Editing a minibinder against a bacterial Mrr domain, one step at a time

The target is the Mrr domain-containing protein of a bacterial type IV restriction endonuclease, and the chain shown may be one domain of it: MTTDADYQARIITYGWDDLRILWSEIKTKSTSTFWDEGKALEYLVLRAFQLDGAEVAWPYTVKIQDTIVEQIDGVVYTDGLACLVECKDTAKEVNIEPIAKLRNQLLRRPATALGSVFSRSGFTEAAVTLTGFVAPQAILLWRGEEIEYSLTNQCICRFLVKKYRVCVQKCIPNYDIKTELFL
The binder is a 69-residue minibinder, which starts as: MTPEEREDRAIYVSNMTLAYRPVLAYPPAEGERIFRMIYREFDSVLLPANRAFGLRVYLDLLRRLRAAQ

Predicted complex (target, then binder):
């Protein structure tokens, strides 16, 4: 059985070209059996942040008095931001359930912590709408096209900062980073 | 009630309550449409034992929403 340590050991050897290949495999549902369902996207996103200079916390559990109370898929630290990461690699649009759960996890953290949800297939109208209501918490929404754009341009940290700034300025959690012309 | 069912209820109530205030900023018909849309997606993911509870909470909040409009 592949463990979280096995995933981490594998993904830290990946460069940007390796990540673009893995993303192509995720999109075509052709990843090797090394990756359990959903794990490839989780480790791809965290590695992309790490390659772009962020500090990442790989998946971990939170315990209170020896009782596991949360499983966290990852955390990204960059440019003064701390962001919990949630990834969904499903054929269907992400519904409000992962948003609601992530918000509740953020409520147990310092007020400055934010979240991001990365969905290969996008989000339902209800999910986007609820995400716009979570103030004072901040959750940023990323579609598959934005994941791909981030891998092509190799600047996912800068895109996180831009999405966050637009969220602050305009209350838009799903600002489409592809509308930016970065050179 | 199982711990899982209890957590499911808590998440649901917290987020439906969260949605109540922002929808008041919309015109009444649009605010109600948005509130109903959010409820319908939660109903699709609530644990089966919690669906009757989910409906009761929704109807109470909807009544309050209409009274505030």
């Amino acid at each position: 059985m592949t463990t979280d340590a096995d995933y981490q050991a594998r993904i830290i050897t990946y460069g940007w070209d390796d990540l673009r290949i893995l993303w192509s495999e995720i999109k075509t549902k052709s990843t090797s059996t090394f990756w359990d369902e959903g794990k490839a996207l989780e480790y791809l996103v965290l590695r992309a942040f790490q390659l772009d200079g962020a500090e990442v916390a790989w998946p971990y559990t939170v315990k209170i008095q020896d009782t596991i109370v949360e499983q966290i898929d990852g955390v990204v630290y960059t440019d003064g931001l701390a962001c919990l990461v949630e990834c969904k690699d499903t054929a269907k649009e992400v519904n409000i359930e992962p948003i609601a759960k992530l918000r509740n996890q953020l409520l147990r953290r310092p007020a400055t912590a934010l979240g991001s949800v990365f969905s290969r297939s996008g989000f339902t109208e209800a999910a986007v709408t609820l995400t716009g209501f979570v103030a004072p918490q901040a959750i940023l929404l990323w579609r598959g096209e934005e994941i791909e754009y981030s891998l092509t341009n190799q600047c996912i940290c800068r895109f996180l900062v831009k999405k966050y700034r637009v969220c602050v300025q305009k209350c838009i959690p799903n600002y489409d980073i592809k509308t930016e012309l970065f050179l | 009630m199982t711990p899982e069912e209890r957590e499911d209820r808590a998440i649901y109530v917290s987020n439906m309550t969260l949605a109540y205030r922002p929808v008041l900023a919309y015109p009444p018909a649009e605010g109600e449409r948005i509130f109903r849309m959010i409820y319908r997606e939660f109903d699709s993911v609530l644990l089966p034992a919690n669906r009757a509870f989910g409906l009761r909470v929704y109807l109470d909040l909807l009544r309050r929403l209409r009274a505030a409009q």
All the structures and binding outcomes described here are computed predictions, and none of them has been measured.

The first step makes the edit N15→R in the starting design, which serves as the first working design. Predicted affinity decreases sharply. N15 is on the binder's helix 1, where it lies against the target's A100 and hydrogen-bonds to the target's R103. With arginine there, the model no longer settles on a reliable placement, so there are no new contacts to compare. A likely reason is that a larger, positively charged side chain is a poor neighbor for R103, which is also positive. N15 stays.

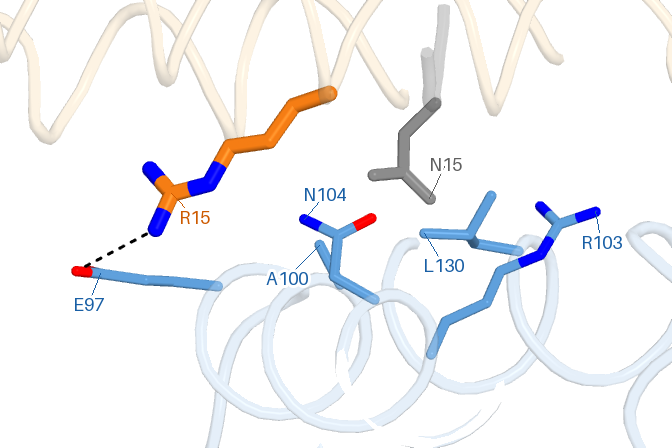
N15→R in close-up, with the old side chain in gray, the new one in orange, and the target's E97, A100, R103, N104 and L130 in blue. These views use one predicted model apiece and draw its polar contacts as dashes; the text counts only contacts that most of the models share.

The next step tries M37→S on helix 2, and predicted affinity again drops a long way below that of the working design. M37 rests on the target's E125, A126 and T129. Serine keeps only a marginal contact with A126. Elsewhere, the binder's F42 loses the target's L130, while I11 picks up K101. The simplest inference is size: serine is too short to cover the surface that methionine covers.

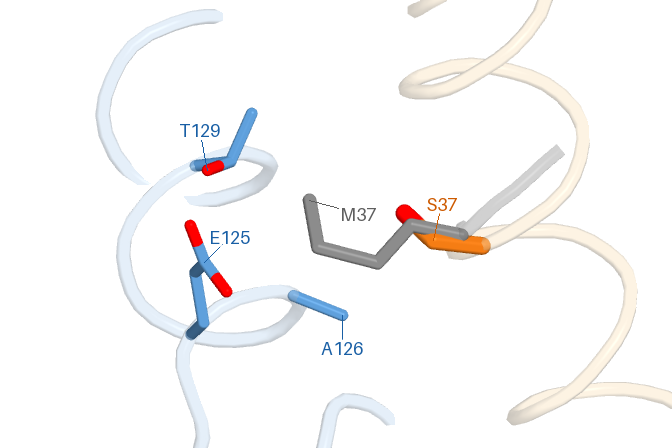
M37→S in close-up, with the target's E125, A126 and T129.

Back on helix 1, the edit is I11→H. It brings a large decrease in predicted affinity. I11 packs against the target's A100 and N104, whereas histidine has just a glancing contact with N104. Two neighboring contacts disappear as well: N15 with A100, and A19 with the target's F133. Histidine is more polar than isoleucine, which probably makes it a weaker partner for the nonpolar side of A100.

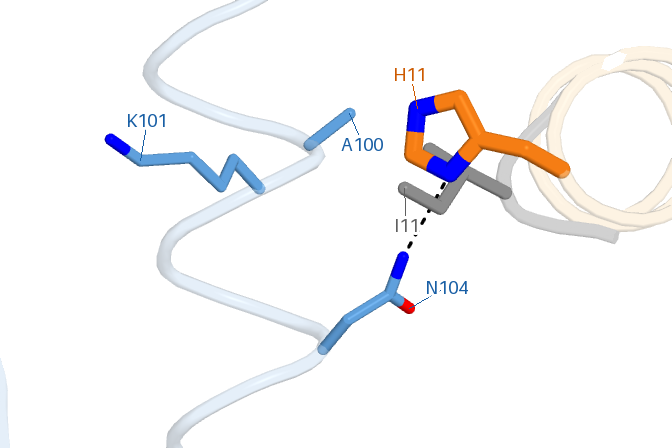
I11→H in close-up, with the target's A100, K101 and N104.

Two helix 2 edits come together in the following step, E41→V + V45→R. Predicted affinity falls steeply, and the working design is kept. E41 touches the target's N95, I96, T124 and A126, and its side chain hydrogen-bonds to T124 and to the backbone of I96. V45 packs on the target's E97. The pair leaves no dependable pose, so the new contacts are unknown. Valine cannot make E41's hydrogen bonds, which may account for part of the loss. Arginine could in principle attract E97, but this step cannot show what either edit does alone.

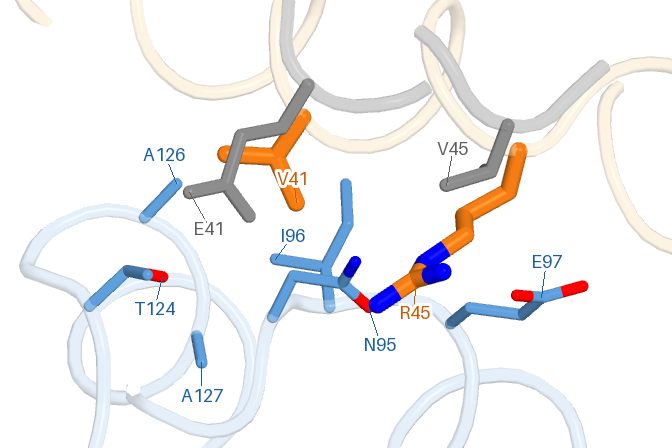
E41→V + V45→R laid onto the earlier design's pose, with the target's N95, I96, E97, T124, A126 and A127.

Another helix 2 pair is R33→P + F42→K, and it too makes predicted affinity much lower. R33 forms a salt bridge with the target's E125, and F42 sits on the target's I96, A100 and L130. Once more the model offers no trustworthy placement. Proline has no charge to pair with E125, and lysine brings a charge to a nonpolar patch, so either edit could plausibly do harm. Their shares cannot be separated.

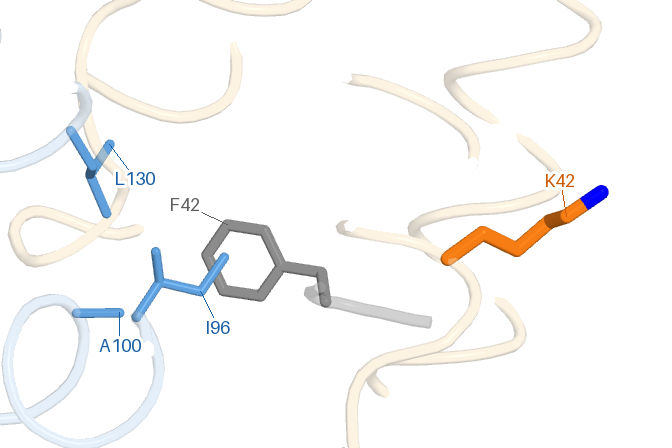
F42→K laid onto the earlier design's pose, with the target's I96, A100 and L130.

The step after that combines L18→E on helix 1 with E41→D on helix 2. The result is a large fall in predicted affinity. L18 packs on the target's R103, F133 and V134, and E41 has the contacts and hydrogen bonds already described. The variant's pose is too uncertain to read. Aspartate keeps glutamate's charge but is shorter, and glutamate at 18 gives up leucine's greasy surface beside F133 and V134. Either change might matter, and the step does not say which one does.

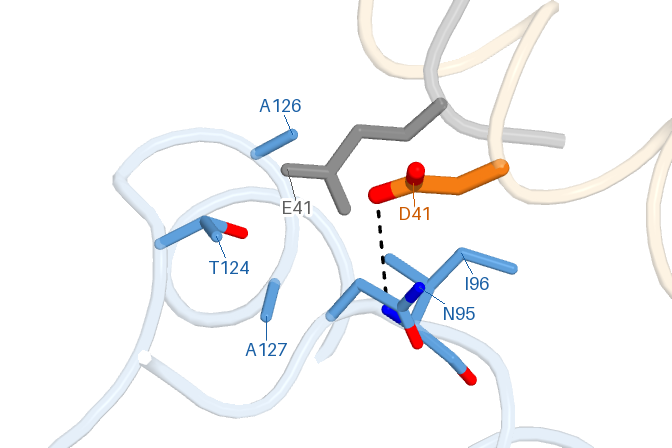
E41→D in close-up, with the target's N95, I96, T124, A126 and A127.

A19→L is tested alone. Predicted affinity decreases, plainly though less severely than in the steps so far. A19, on helix 1, packs on the target's F133. Leucine keeps that contact and adds L130. Around it, however, the binder's V23, I34 and I38 all lose F133, with I38 moving to L130 instead. Leucine is bulkier than alanine, so it probably crowds its neighbors away from F133.

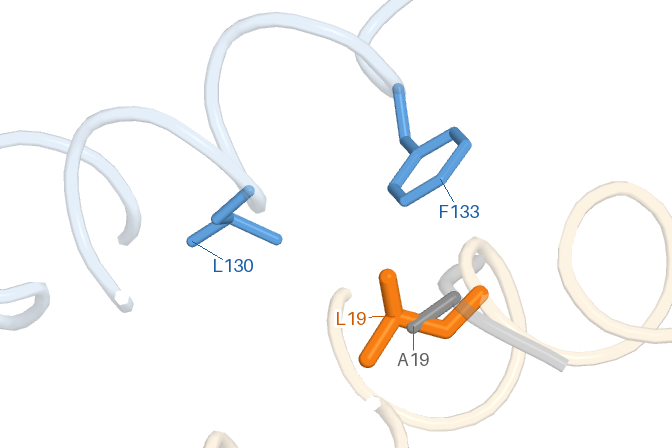
A19→L in close-up, with the target's L130 and F133.

Near the start of helix 1, D8→Q + A10→E go in together. Predicted affinity increases, and both edits are carried into the working design. Neither original residue has a steady contact with the target. Afterward Q8 just reaches the target's E97 and E10 just reaches N104. I11 also gains K101, while F42 loses L130. Replacing D8 removes a negative charge near the negative E97, which may help, but the contacts are too slight to explain the gain firmly, and credit cannot be divided between the two edits.

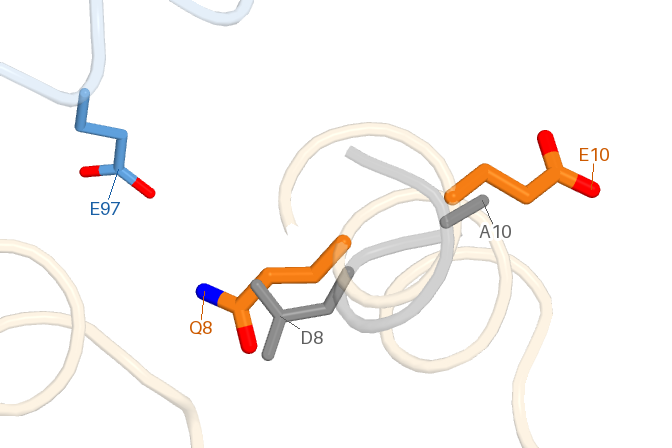
A10→E + D8→Q in close-up, with the target's E97.

Position 15 comes up again with N15→F, and predicted affinity decreases by a wide margin. In the current working design, N15 hydrogen-bonds to the target's N104 and to the backbone of A100, and it packs on A100 and L130. Phenylalanine keeps the packing and adds I96, but it has no polar group in its side chain to replace the hydrogen bonds. Nearby, the backbone hydrogen bond from S14 to R103 is lost, as are A19's contact with F133 and I38's with I96. The extra greasy contact apparently does not make up for the lost polar ones.

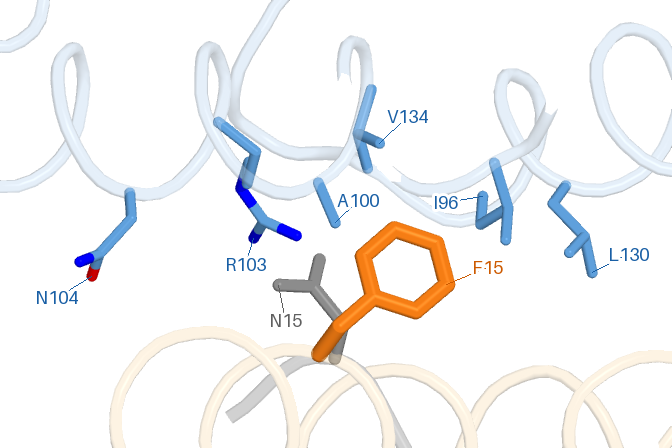
N15→F in close-up, with the target's I96, A100, R103, N104, L130 and V134.

In the loop after helix 1, the edit is Y26→W. Predicted affinity is clearly lower. Y26 packs on the target's F133, but tryptophan has no steady contact with the target at all. Both side chains are aromatic, so aromaticity alone is not enough here. Tryptophan's larger size is a possible cause.

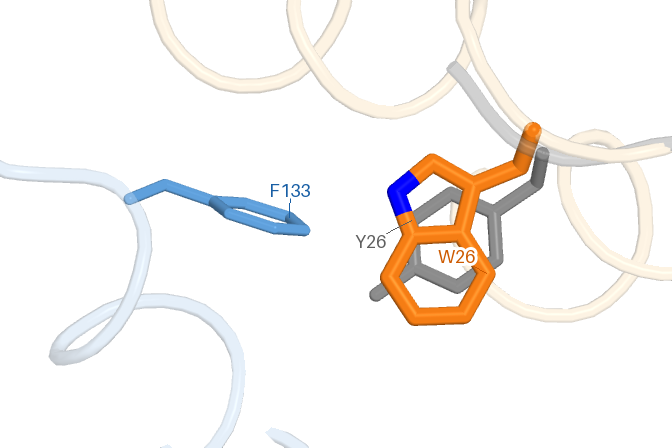
Y26→W in close-up, with the target's F133.

I11→Y + A19→L puts two larger side chains on helix 1. Predicted affinity falls far below that of the working design. On paper the contacts look richer: Y11 keeps A100, K101 and N104, adds packing and a hydrogen bond to E97, and Q8 also hydrogen-bonds to E97. L19 adds L130 to F133, and I38 gains L130. Against this, V23 and I38 lose F133, much as they did when A19→L was made alone. Crowding by leucine is therefore a reasonable suspect, although the effect of I11→Y is not isolated.

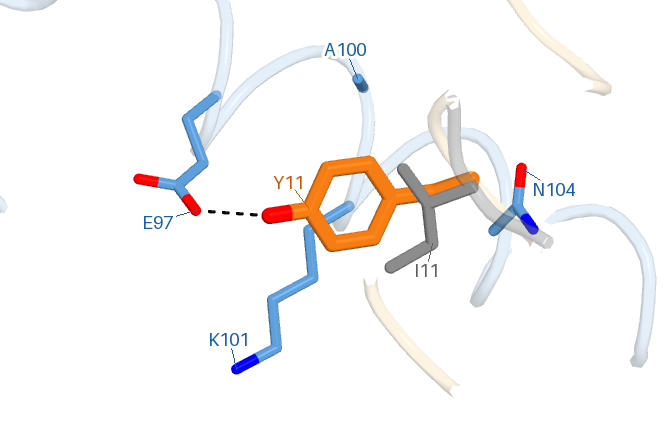
I11→Y in close-up, with the target's E97, A100, K101 and N104.

I11→W + N15→Q follows on the same helix, again with a large decrease in predicted affinity. W11 keeps all of I11's contacts and adds E97. Q15 packs on A100 and R103 but loses N15's hydrogen bonds to N104 and the backbone of A100. F42 regains L130, while S14's backbone hydrogen bond to R103 and L18's contact with V134 disappear. Glutamine is polar like asparagine but longer, so its amide may no longer sit where those bonds can form. The tryptophan could be at fault too.

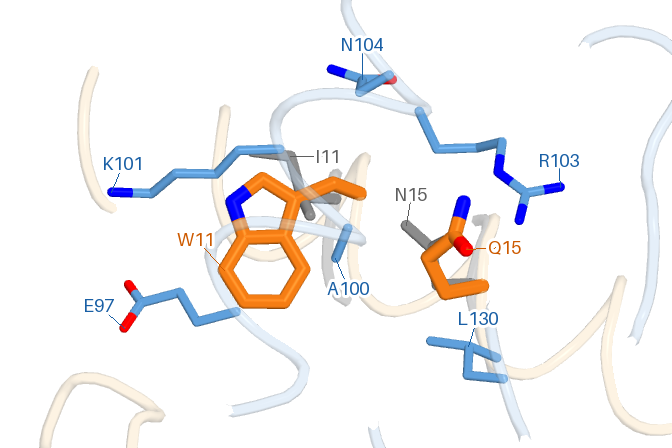
I11→W + N15→Q in close-up, with the target's E97, A100, K101, R103, N104 and L130.

E10→V + L18→F is the next pair, and with it predicted affinity decreases plainly. V10 touches N104 as lightly as E10 does. At 18 the change is greater: phenylalanine still packs on R103 but exchanges F133 and V134 for L107 and P136. A larger aromatic side chain seems to settle in a different place from leucine. That makes L18→F the more visible change, though the loss of E10's charge cannot be ruled out as a contributor.

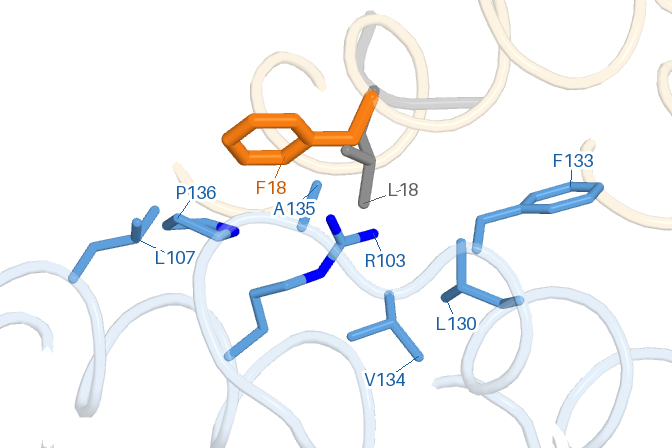
L18→F in close-up, with the target's R103, L107, L130, F133, V134, A135 and P136.

P22→R, toward the end of helix 1, is made alone. Predicted affinity increases, and R22 joins the working design. P22 packs on the target's F133. Arginine keeps that contact, and its side chain adds hydrogen bonds to the backbone of F133 and A135. Q8 also gains a hydrogen bond to E97. A plausible reading is that a long, positively charged side chain suits this spot better than proline's compact ring.

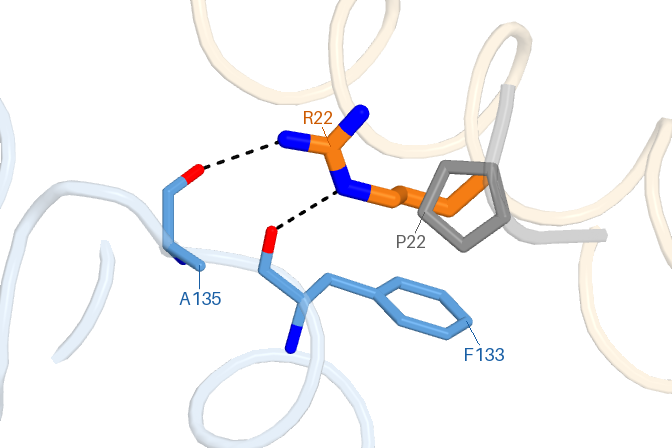
P22→R in close-up, with the target's F133 and A135.

The same position is then edited R22→K, and predicted affinity stays about level, so arginine is retained. Lysine still packs on F133 but shows neither hydrogen bond to the backbone of F133 or A135. Since the prediction hardly moves, those bonds may count for less than they appear to. Length and positive charge, which the two residues share, are the safer explanation.

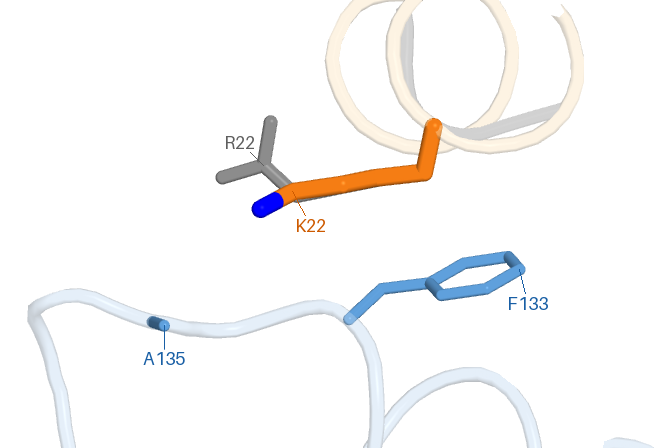
R22→K in close-up, with the target's F133 and A135.

A19→F + E41→L changes one residue on each helix, and predicted affinity decreases greatly. F19 packs on L130 and V134 as well as F133. L41 retains only A126, losing N95, I96, T124 and both hydrogen bonds. There are gains nearby, with M37 reaching F133, F42 reaching L130 and V45 reaching I96, but I11 loses N104 and L18 loses F133 and V134. Leucine cannot replace E41's hydrogen bonds, which probably matters, yet the bulk at 19 may matter as well.

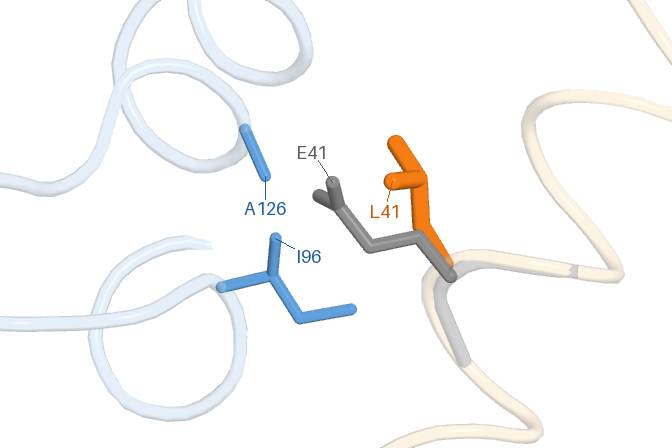
E41→L in close-up, with the old binder laid onto the new pose and the target's I96 and A126.

L18→D + A19→Y alters two adjacent residues on helix 1. Predicted affinity is sharply reduced. D18 forms a salt bridge with the target's R103 but gives up F133 and V134. Y19 keeps F133 and adds L130, as I38 also does. The backbone hydrogen bond from S14 to R103 is lost, and so are R33's salt bridge and M37's packing, both with E125. The new charge pair evidently does not offset the rest, perhaps because aspartate offers so little nonpolar surface. The share due to tyrosine remains unknown.

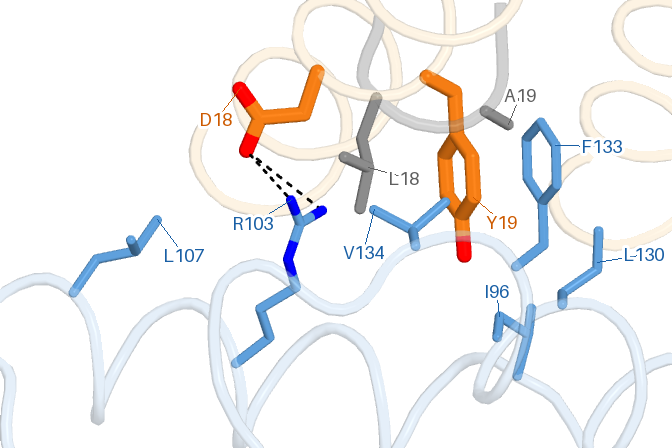
L18→D + A19→Y in close-up, with the target's I96, R103, L107, L130, F133 and V134.

The best design overall is therefore the starting one with D8→Q, A10→E and P22→R. Its predicted affinity is much higher than the start's, and its modelled interface is confident: MTPEEREQREIYVSNMTLAYRRVLAYPPAEGERIFRMIYREFDSVLLPANRAFGLRVYLDLLRRLRAAQ

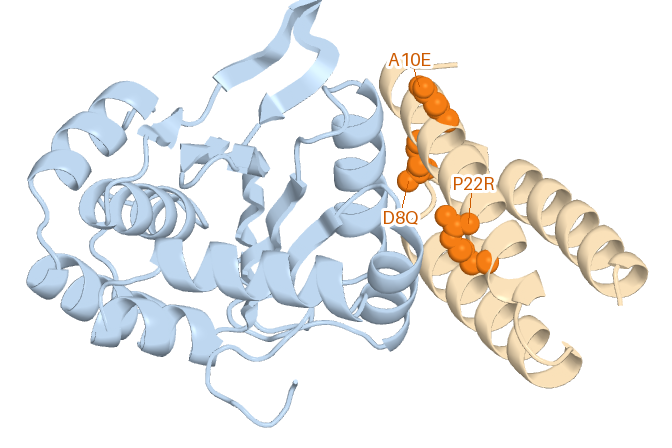
The whole complex, with the target in pale blue, the binder in pale orange, and the side chains that differ from the start as orange spheres.

What do the predictions favor against this target? Its F133 is the center of a nonpolar patch that meets L18, A19, V23, Y26, I34 and I38 of the binder. Position 19 favors a small side chain: leucine alone lowers predicted affinity, and the larger residues tried there in pairs never help. Position 26 favors tyrosine over tryptophan. Leucine looks best at 18, since glutamate, phenylalanine and aspartate all accompany losses, though always beside another edit. At 22, a long, positively charged residue is favored over proline, with arginine and lysine about equal.

Along the target's A100 to N104 stretch, position 15 favors asparagine, which is compact and able to hydrogen-bond. Arginine and phenylalanine are each much worse in prediction, and glutamine fares badly alongside I11→W. Position 11 favors isoleucine over histidine. Tyrosine and tryptophan are also doubtful there, but neither was tried alone.

On helix 2, M37 needs its length to cover E125, A126 and T129. Glutamate at 41 appears important for its hydrogen bonds to T124 and the backbone of I96, since valine, aspartate and leucine all come with large predicted losses, each in a pair. R33 opposite E125 and F42 on the nonpolar patch of I96 and A100 are sensible to keep, but their only test was a joint one. Q8 and E10 are favored as a pair, with their separate contributions unresolved.

The things to avoid are bulk at 19, loss of polar groups at 15 and 41, and judging an edit by the number of contacts it adds. Several variants here gain contacts at the edited residue and still fall in predicted affinity, often as neighboring residues lose theirs.